An aspartate on one helix of the target, the periplasmic nitrate reductase chaperone NapD from Zhouia amylolytica, is the landmark of this site: the CDR3 loop of the starting nanobody gathers around both its side chain and its backbone. All structures and outcomes below are predictions from a structural model and have not been verified by experiment.

Target sequence: MPIISYLAHPYKGKKDNLVQEILRVKGCEVIPAQNEELLIVVTETSSKQEEEILKAKLDAIPSMKLLTMVSGFETPID

Starting nanobody: QVQLVESGGGLVQAGGSLRLSCAASGFTSSNYAVRWYRQAPGKEREWVAAILLNDDTTYYADSVKGRFTISRDNAKNTVYLQMNSLKPEDTAVYYCNVRESRLFGPSEDYWGQGTQVTVSA

A model of the two together, with the target as the first chain:
């Protein structure tokens, strides 16, 4: 079961919009970085295929400039 | 090679409607998203609407919600932006964009050349 962390970089001035749009996507947690124009997004899905679909949904958000994976692993939920 | 061709722009009076088309070629995957951006002279390019082609999830900028509708025709590999209740502030060059998403590695953006929309008072 993949758990992946991303750095999400909004377009200039669009950080709050991007937070709101990510919150509408099921399976995502979002943690805005303080004093930075970036967000941490954590996803948990049931398969690699589902994670690919979820990432494509995040990438489709118009205020999303760049979405970069920073860590990922597969583990059961404790 | 991905190529995007916008069409449907033109001159219309305020309150009118236009439908933009984005014809795409060179795609080998149905996981692309199609997005519309616009740029007025002297302003930054801003997003307008988007559709995710694998499940038809849509997004709209607040400034166009209720007035614009994004849709697609899978048989023609074409995405439409129906623009109703147009206002002079909608005047801009409208660009079609495709972002190819990958689980590992950076996503790639492909842009059309743009189509002019002019809304007169």
């Amino acid at each position: 079961m993949p758990i992946i962390s991303y750095l999400a970089h909004p377009y200039k001035g669009k950080k709050d919009n991007l937070v709101q749009e990510i919150l509408r996507v099921k399976g995502c947690e979002v943690i805005p970085a303080q004093n930075e124009e970036l967000l941490i997004v954590v996803t948990e899905t049931s398969s690699k295929q589902e994670e690919e679909i979820l990432k494509a949904k995040l990438d489709a958000i118009p205020s999303m400039k760049l979405l970069t994976m920073v860590s990922g692993f597969e583990t059961p939920i404790d | 090679q991905v190529q995007l061709v916008e069409s449907g722009g033109g001159l219309v009076q305020a309150g009118g409607s236009l439908r933009l088309s984005c014809a795409a070629s060179g795609f080998t995957s149905s996981n692309y998203a199609v997005r519309w951006y616009r740029q007025a002279p002297g302003k930054e390019r801003e997003w307008v609407a988007a559709i995710l082609l694998n499940d038809d999830t849509t997004y709209y900028a607040d400034s166009v919600k209720g007035r614009f509708t994004i849709s697609r025709d899978n048989a023609k590999n074409t995405v439409y932006l129906q623009m109703n209740s147009l206002k002079p502030e909608d005047t801009a060059v409208y660009y079609c964009n495709v972002r190819e998403s990958r689980l590992f590695g950076p996503s790639e953006d492909y842009w059309g050349q743009g189509t002019q929309v002019t809304v007169s008072a």

Numbering is sequential along each chain and follows no antibody scheme. The aspartate is target D59, and the adjoining stretch from A60 to S63 meets the binder's CDR1, CDR2 and framework. Each design is made from, and compared with, the best so far, called the reference.

## Design 1: G105Q

G105Q replaces a CDR3 glycine that only grazes target K55. For this variant, the predicted strength of binding grows. The backbone of Q105 forms a hydrogen bond to K55, while binder S107 trades its hydrogen bond to target D59 for a packing contact. Glutamine allows less backbone freedom than glycine and may steady the loop. G105Q is carried forward.

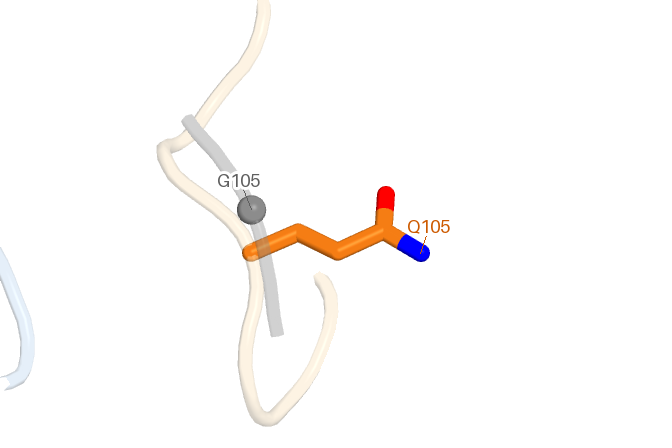
G105Q is shown with the old residue gray and the new one orange; target residues, blue in close-ups, are too distant to be drawn here. In every panel, a dashed line is a polar contact in that particular model; some don't hold up in repeat predictions, and the text doesn't count them.

## Design 2: A50R

A50R puts a long, charged side chain in CDR2, where alanine lightly brushes target A60 and P62. With A50R, the binder is expected to bind much less tightly. The model finds no reliable placement for it, possibly because arginine cannot fit so near the target. Alanine stays.

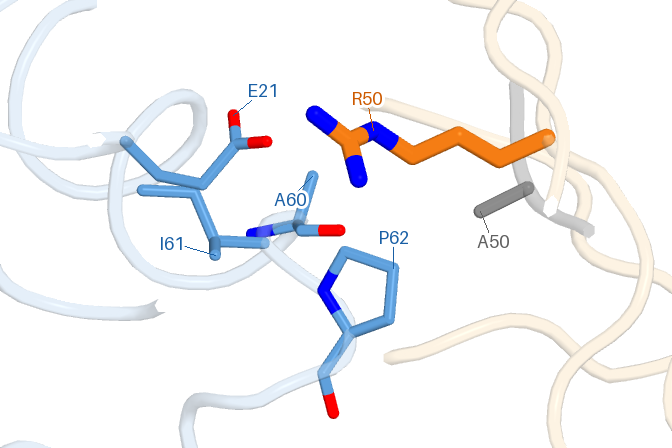
A50R is shown with target E21, A60, I61 and P62.

## Design 3: F104Y/S107A

F104Y/S107A alters two CDR3 residues, which rest against target M69 and D59, respectively. The pair leaves the binder's modelled hold on the target tighter than that of the reference. Y104 keeps M69 and also reaches target I4, and A107 still lies against D59. The wider hydrophobic contact of the ring is a plausible cause, although neither replacement is tested alone. Both enter the reference.

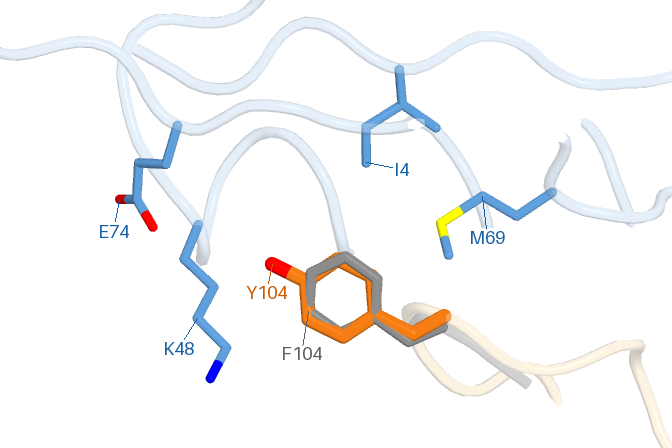
F104Y is shown with target I4, K48, M69 and E74.

## Design 4: Y59D

Y59D removes a CDR2 ring that lies against target P62. The change is predicted to be about neutral for binding. The new aspartate gives up that contact and sits near the like charge of target E21. Both look unfavorable, so the contacts do not explain the tolerance. The reference keeps tyrosine.

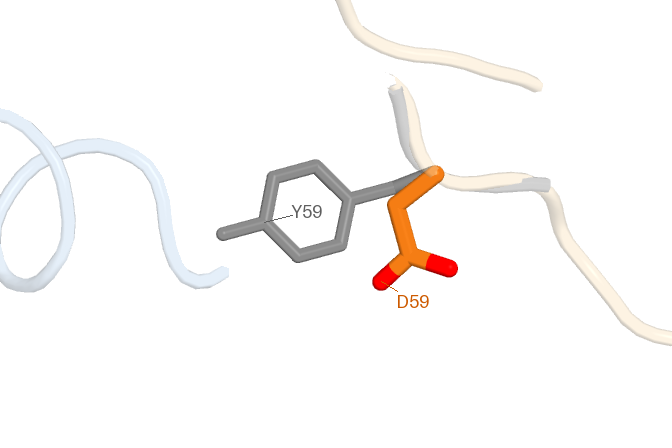
Y59D is shown with the old binder laid onto the new pose and no target residue near enough to draw.

## Design 5: L52N

L52N exchanges a CDR2 leucine, in contact with target K57 and A60, for a polar residue of similar size. One would expect this variant to bind the target more tightly than the reference. N52 retains only the A60 contact, so no new interaction accounts for the gain; a neutral amide may simply suit this partly polar surface better. L52N is kept.

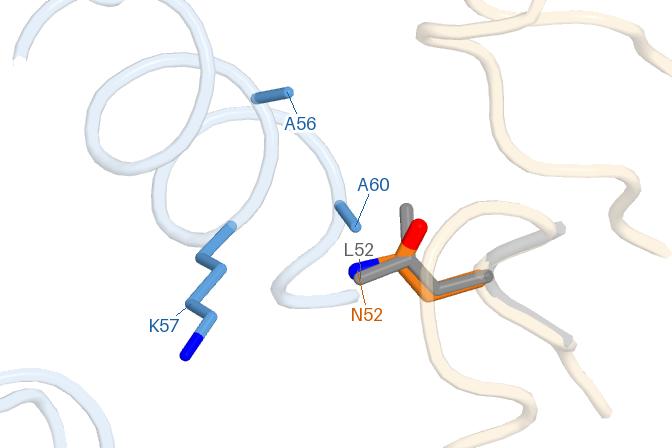
L52N is shown with target A56, K57 and A60.

## Design 6: A33Q/P106Q

A33Q/P106Q replaces a CDR1 alanine that sits on target A60 and a CDR3 proline that skims target K55 and L66 to T68. Computed binding under this pair is severely impaired. Q33 still meets A60, Q106 meets L66, and binder R35 gains hydrogen bonds to the backbone of target D59 and A60. However, binder N52 and Y59 lose target A60 and P62. Glutamine at 33 may push CDR2 away, and removing proline may loosen CDR3. Neither replacement is kept.

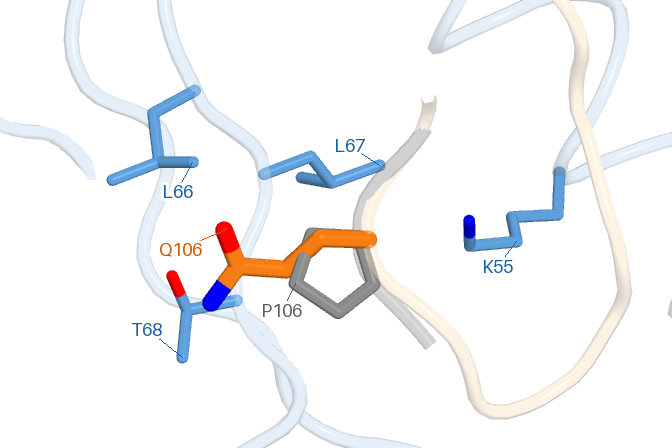
P106Q is shown with target K55, L66, L67 and T68.

## Design 7: Y59M/R99V

Y59M/R99V changes the tyrosine on target P62 and a CDR3 arginine that leans on target D59 and hydrogen-bonds to the backbone of target D59, M64 and K65. For this variant, the predicted strength of binding shrinks. V99 still touches D59, while binder M59 scarcely reaches target E21 and P62. Binder R35 gains a bond to the backbone of target A60, but binder N31, A33 and N52 lose their packing on the helix. Valine cannot supply arginine's hydrogen bonds, a likely cost, though methionine may contribute. The reference stands.

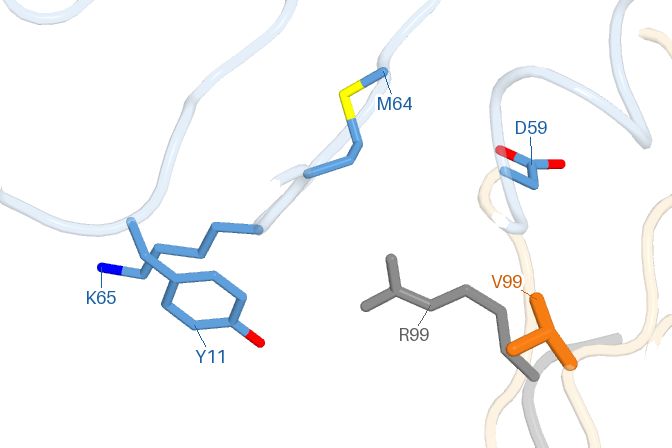
R99V is shown with target Y11, D59, M64 and K65.

## Design 8: A50G/Q105T

A50G/Q105T alters the alanine at the edge of target P62 and the glutamine whose backbone bonds to target K55. With this pair, the binder is expected to bind about as tightly as before. G50 makes no lasting contact, and T105 preserves the K55 bond, as suits an interaction made by the main chain. The pair is not adopted.

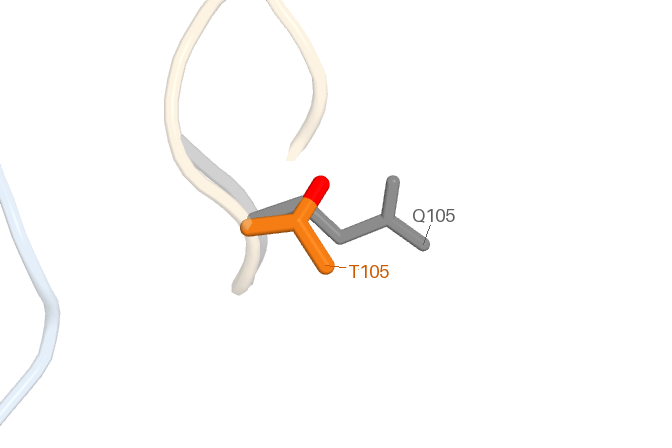
Q105T is shown with no target residue near enough to draw.

## Design 9: N31T/A33V

N31T/A33V places branched side chains at two CDR1 positions that touch target A56 and A60, respectively. The pair leaves the predicted hold on the target much as it was. T31 and V33 keep the same partners, suggesting that compact alternatives fit over these alanines without adding anything. The reference is unchanged.

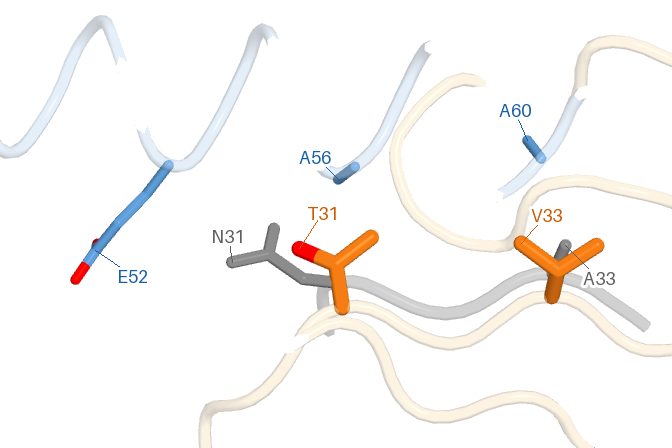
N31T/A33V is shown with target E52, A56 and A60.

## Design 10: Y59V/R102L

Y59V/R102L replaces the tyrosine on target P62 and a CDR3 arginine whose backbone bonds to target K55. The change helps binding in the model. L102 keeps that bond, and V59 contacts target K14, P62 and S63. Binder R35 and Y37 gain hydrogen bonds to target Y11, and R35 takes over from binder R99 at the backbone of target D59. Binder W47 and N52 cease to pack against target P62 and A60, respectively.

The smaller valine may let the body of the nanobody settle toward Y11, but its share cannot be separated from that of leucine. Both replacements are carried forward.

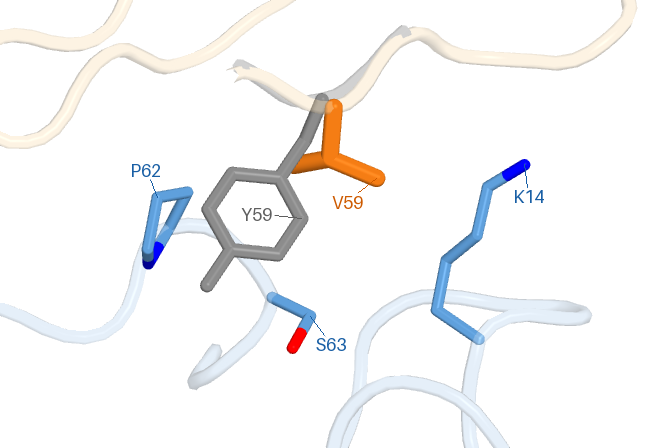
Y59V is shown with target K14, P62 and S63, with the old binder laid onto the new pose.

## Design 11: N52D/L102Y

N52D/L102Y changes the leucine at target K55 and the asparagine that now rests on target P62 and bonds to the backbone of target A60. One would expect this variant to bind more weakly than the reference. Y102 keeps the backbone bond to K55, but D52 merely grazes target K57. Binder R35 and W47 lose target Y11, while W47 and R99 return to target P62 and D59. An aspartate side chain cannot donate a hydrogen bond to a backbone carbonyl, which may explain part of the loss. Both replacements are dropped.

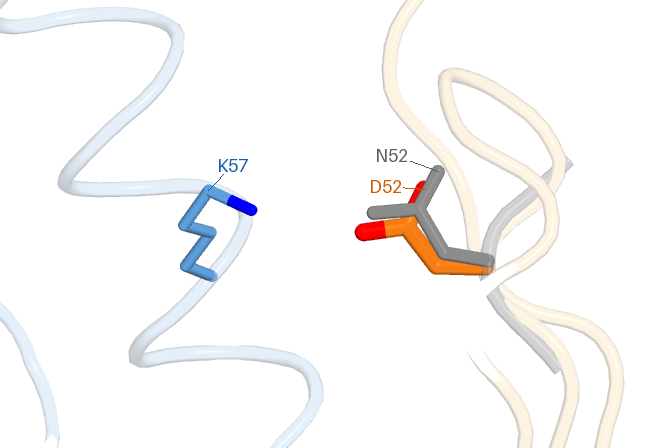
N52D is shown with target K57, with the old binder laid onto the new pose.

## Design 12: P106L

P106L replaces only the CDR3 proline, which has glancing contact with target K55, L67 and T68. Predicted binding under P106L is impaired. L106 lies against target L66 and T68, binder N52 regains its packing on target A60, and binder D55 no longer sits near the like charge of target E21. Yet binder R99 loses a hydrogen bond to target Y11. As design 6 also suggests, proline's shaping of the loop may be worth more than added contact. Proline stays.

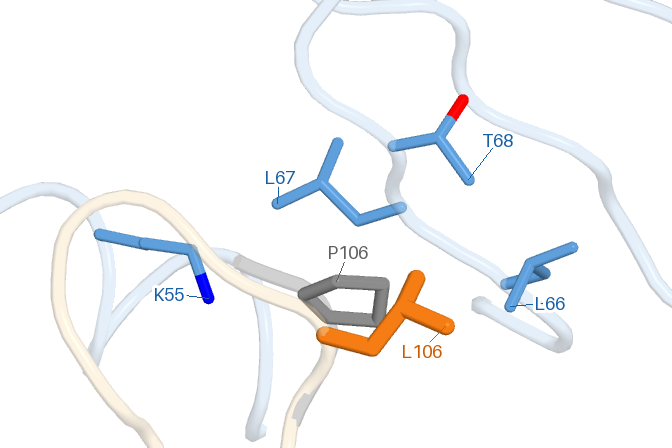
P106L is shown with target K55, L66, L67 and T68.

## Design 13: A33D/L102F

A33D/L102F alters the alanine on target A60 and the leucine whose backbone bonds to target K55. For this variant, the computed strength of binding shrinks sharply. F102 keeps the bond, but D33 hardly reaches A60, the binder shifts, and its R35, Y37 and W47 lose contacts with target Y11. A carboxylate facing a methyl group has no partner for its charge and may be responsible, although the ring at 102 could also matter. The reference stands.

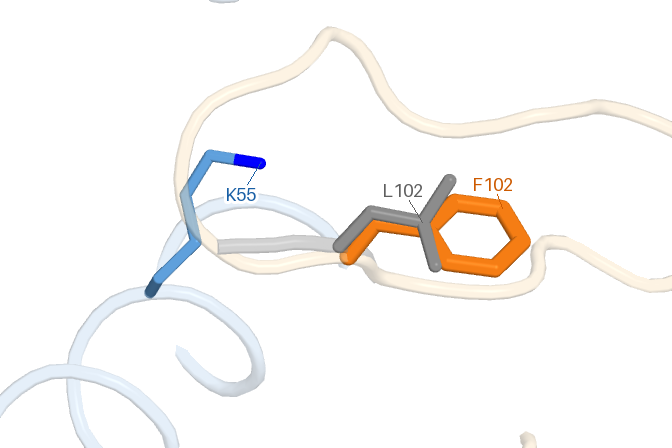
L102F is shown with target K55.

## Design 14: S29T/T58I

S29T/T58I changes a CDR1 and a CDR2 residue, neither in sustained contact with the target. With this pair, the binder is expected to bind more tightly. The new residues also stay off the target, while binder N52 regains its packing on target A60 and binder V59 loses target K14. These contacts do not clearly explain the gain, which may arise indirectly through loop shape. Both replacements are kept.

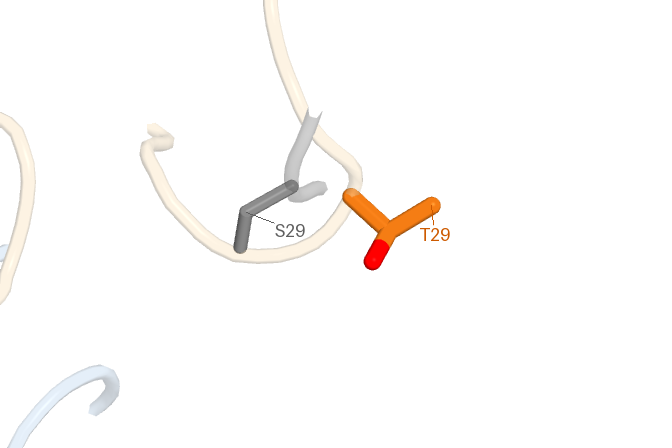
S29T is shown with no target residue near enough to draw.

## Design 15: R99W/S101D

R99W/S101D replaces two polar CDR3 residues. R99 bonds to target Y11 and the backbone of target M64 and K65, and S101 nestles against target A56 and D59, hydrogen-bonding to both. The pair leaves the predicted hold on the target far looser. No dependable pose emerges. Tryptophan probably cannot reproduce arginine's bonds, and aspartate would face the negative charge of target D59; either could be enough. Neither is kept.

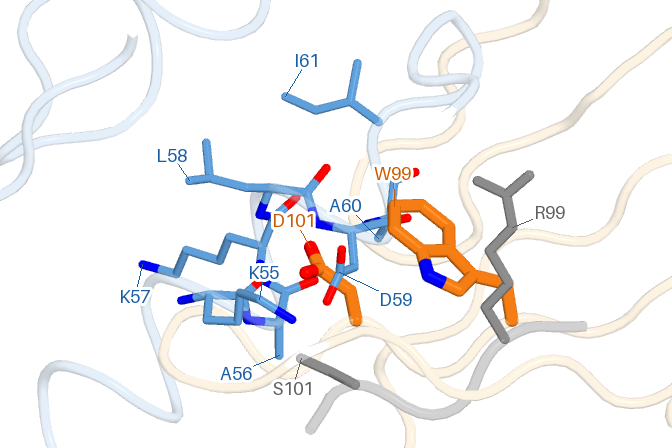
R99W/S101D is shown with target K55 to I61, with the variant laid onto the earlier design's pose.

## Design 16: L102Q/L103R

L102Q/L103R replaces adjacent CDR3 leucines, the first bonded through its backbone to target K55, the second lying across target K48, E51 and E52. Modelled binding under this pair is greatly impaired. Q102 keeps its bond and R103 forms a salt bridge with E52, but the binder moves. Its W47 and R99 regain target P62 and D59, while R35 loses bonds to target Y11, D59 and M64. A surface salt bridge apparently does not repay the lost packing and hydrogen bonds, though neither replacement can be singled out. Both are dropped.

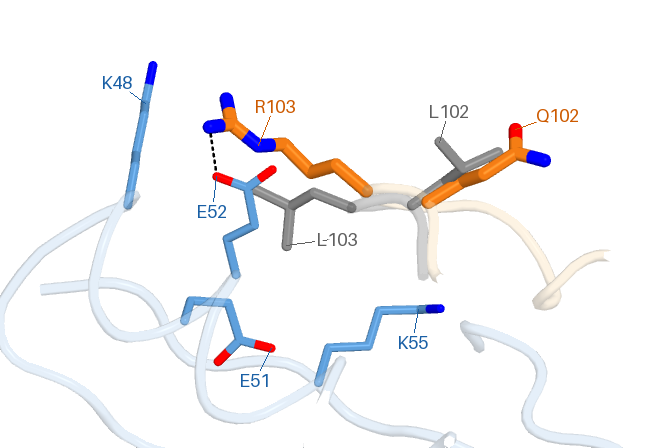
L102Q/L103R is shown with target K48, E51, E52 and K55.

## The final design and the needs of the site

Design 14 is the best overall, carrying S29T/L52N/T58I/Y59V/R102L/F104Y/G105Q/S107A. It is predicted to bind far better than the starting nanobody, and its interface is modelled with confidence.

Final nanobody: QVQLVESGGGLVQAGGSLRLSCAASGFTTSNYAVRWYRQAPGKEREWVAAINLNDDTIVYADSVKGRFTISRDNAKNTVYLQMNSLKPEDTAVYYCNVRESLLYQPAEDYWGQGTQVTVSA

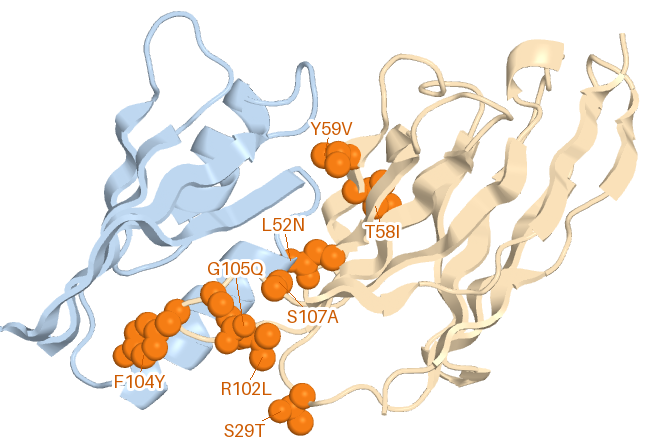
The whole final complex is shown with the target pale blue, the binder pale orange and the side chains that differ from the start as orange spheres.

The predictions favor a binder that offers hydrogen-bond donors to target Y11, D59 and the backbone from D59 to K65. Arginines at 35 and 99, tyrosine at 37, asparagine at 52 and serine at 101 fill this role. Around them, the favored packing comes from a compact residue at 33 on target A60, W47 on target Y11 and K14, V59 on target P62 and S63, L103 along the helix, and Y104 on target I4 and M69. Binder positions 102 and 105 hold target K55 through their backbones, with glutamine preferred to glycine at 105 and proline retained at 106.

The predictions disfavor arginine at 50 and leucine at 106. Paired replacements also argue, less conclusively, against glutamine or aspartate at 33, aspartate at 52 or 101, arginine at 103 and the loss of arginine at 99. An added contact appears to be worth little when it disturbs the hydrogen bonds around target Y11 and D59.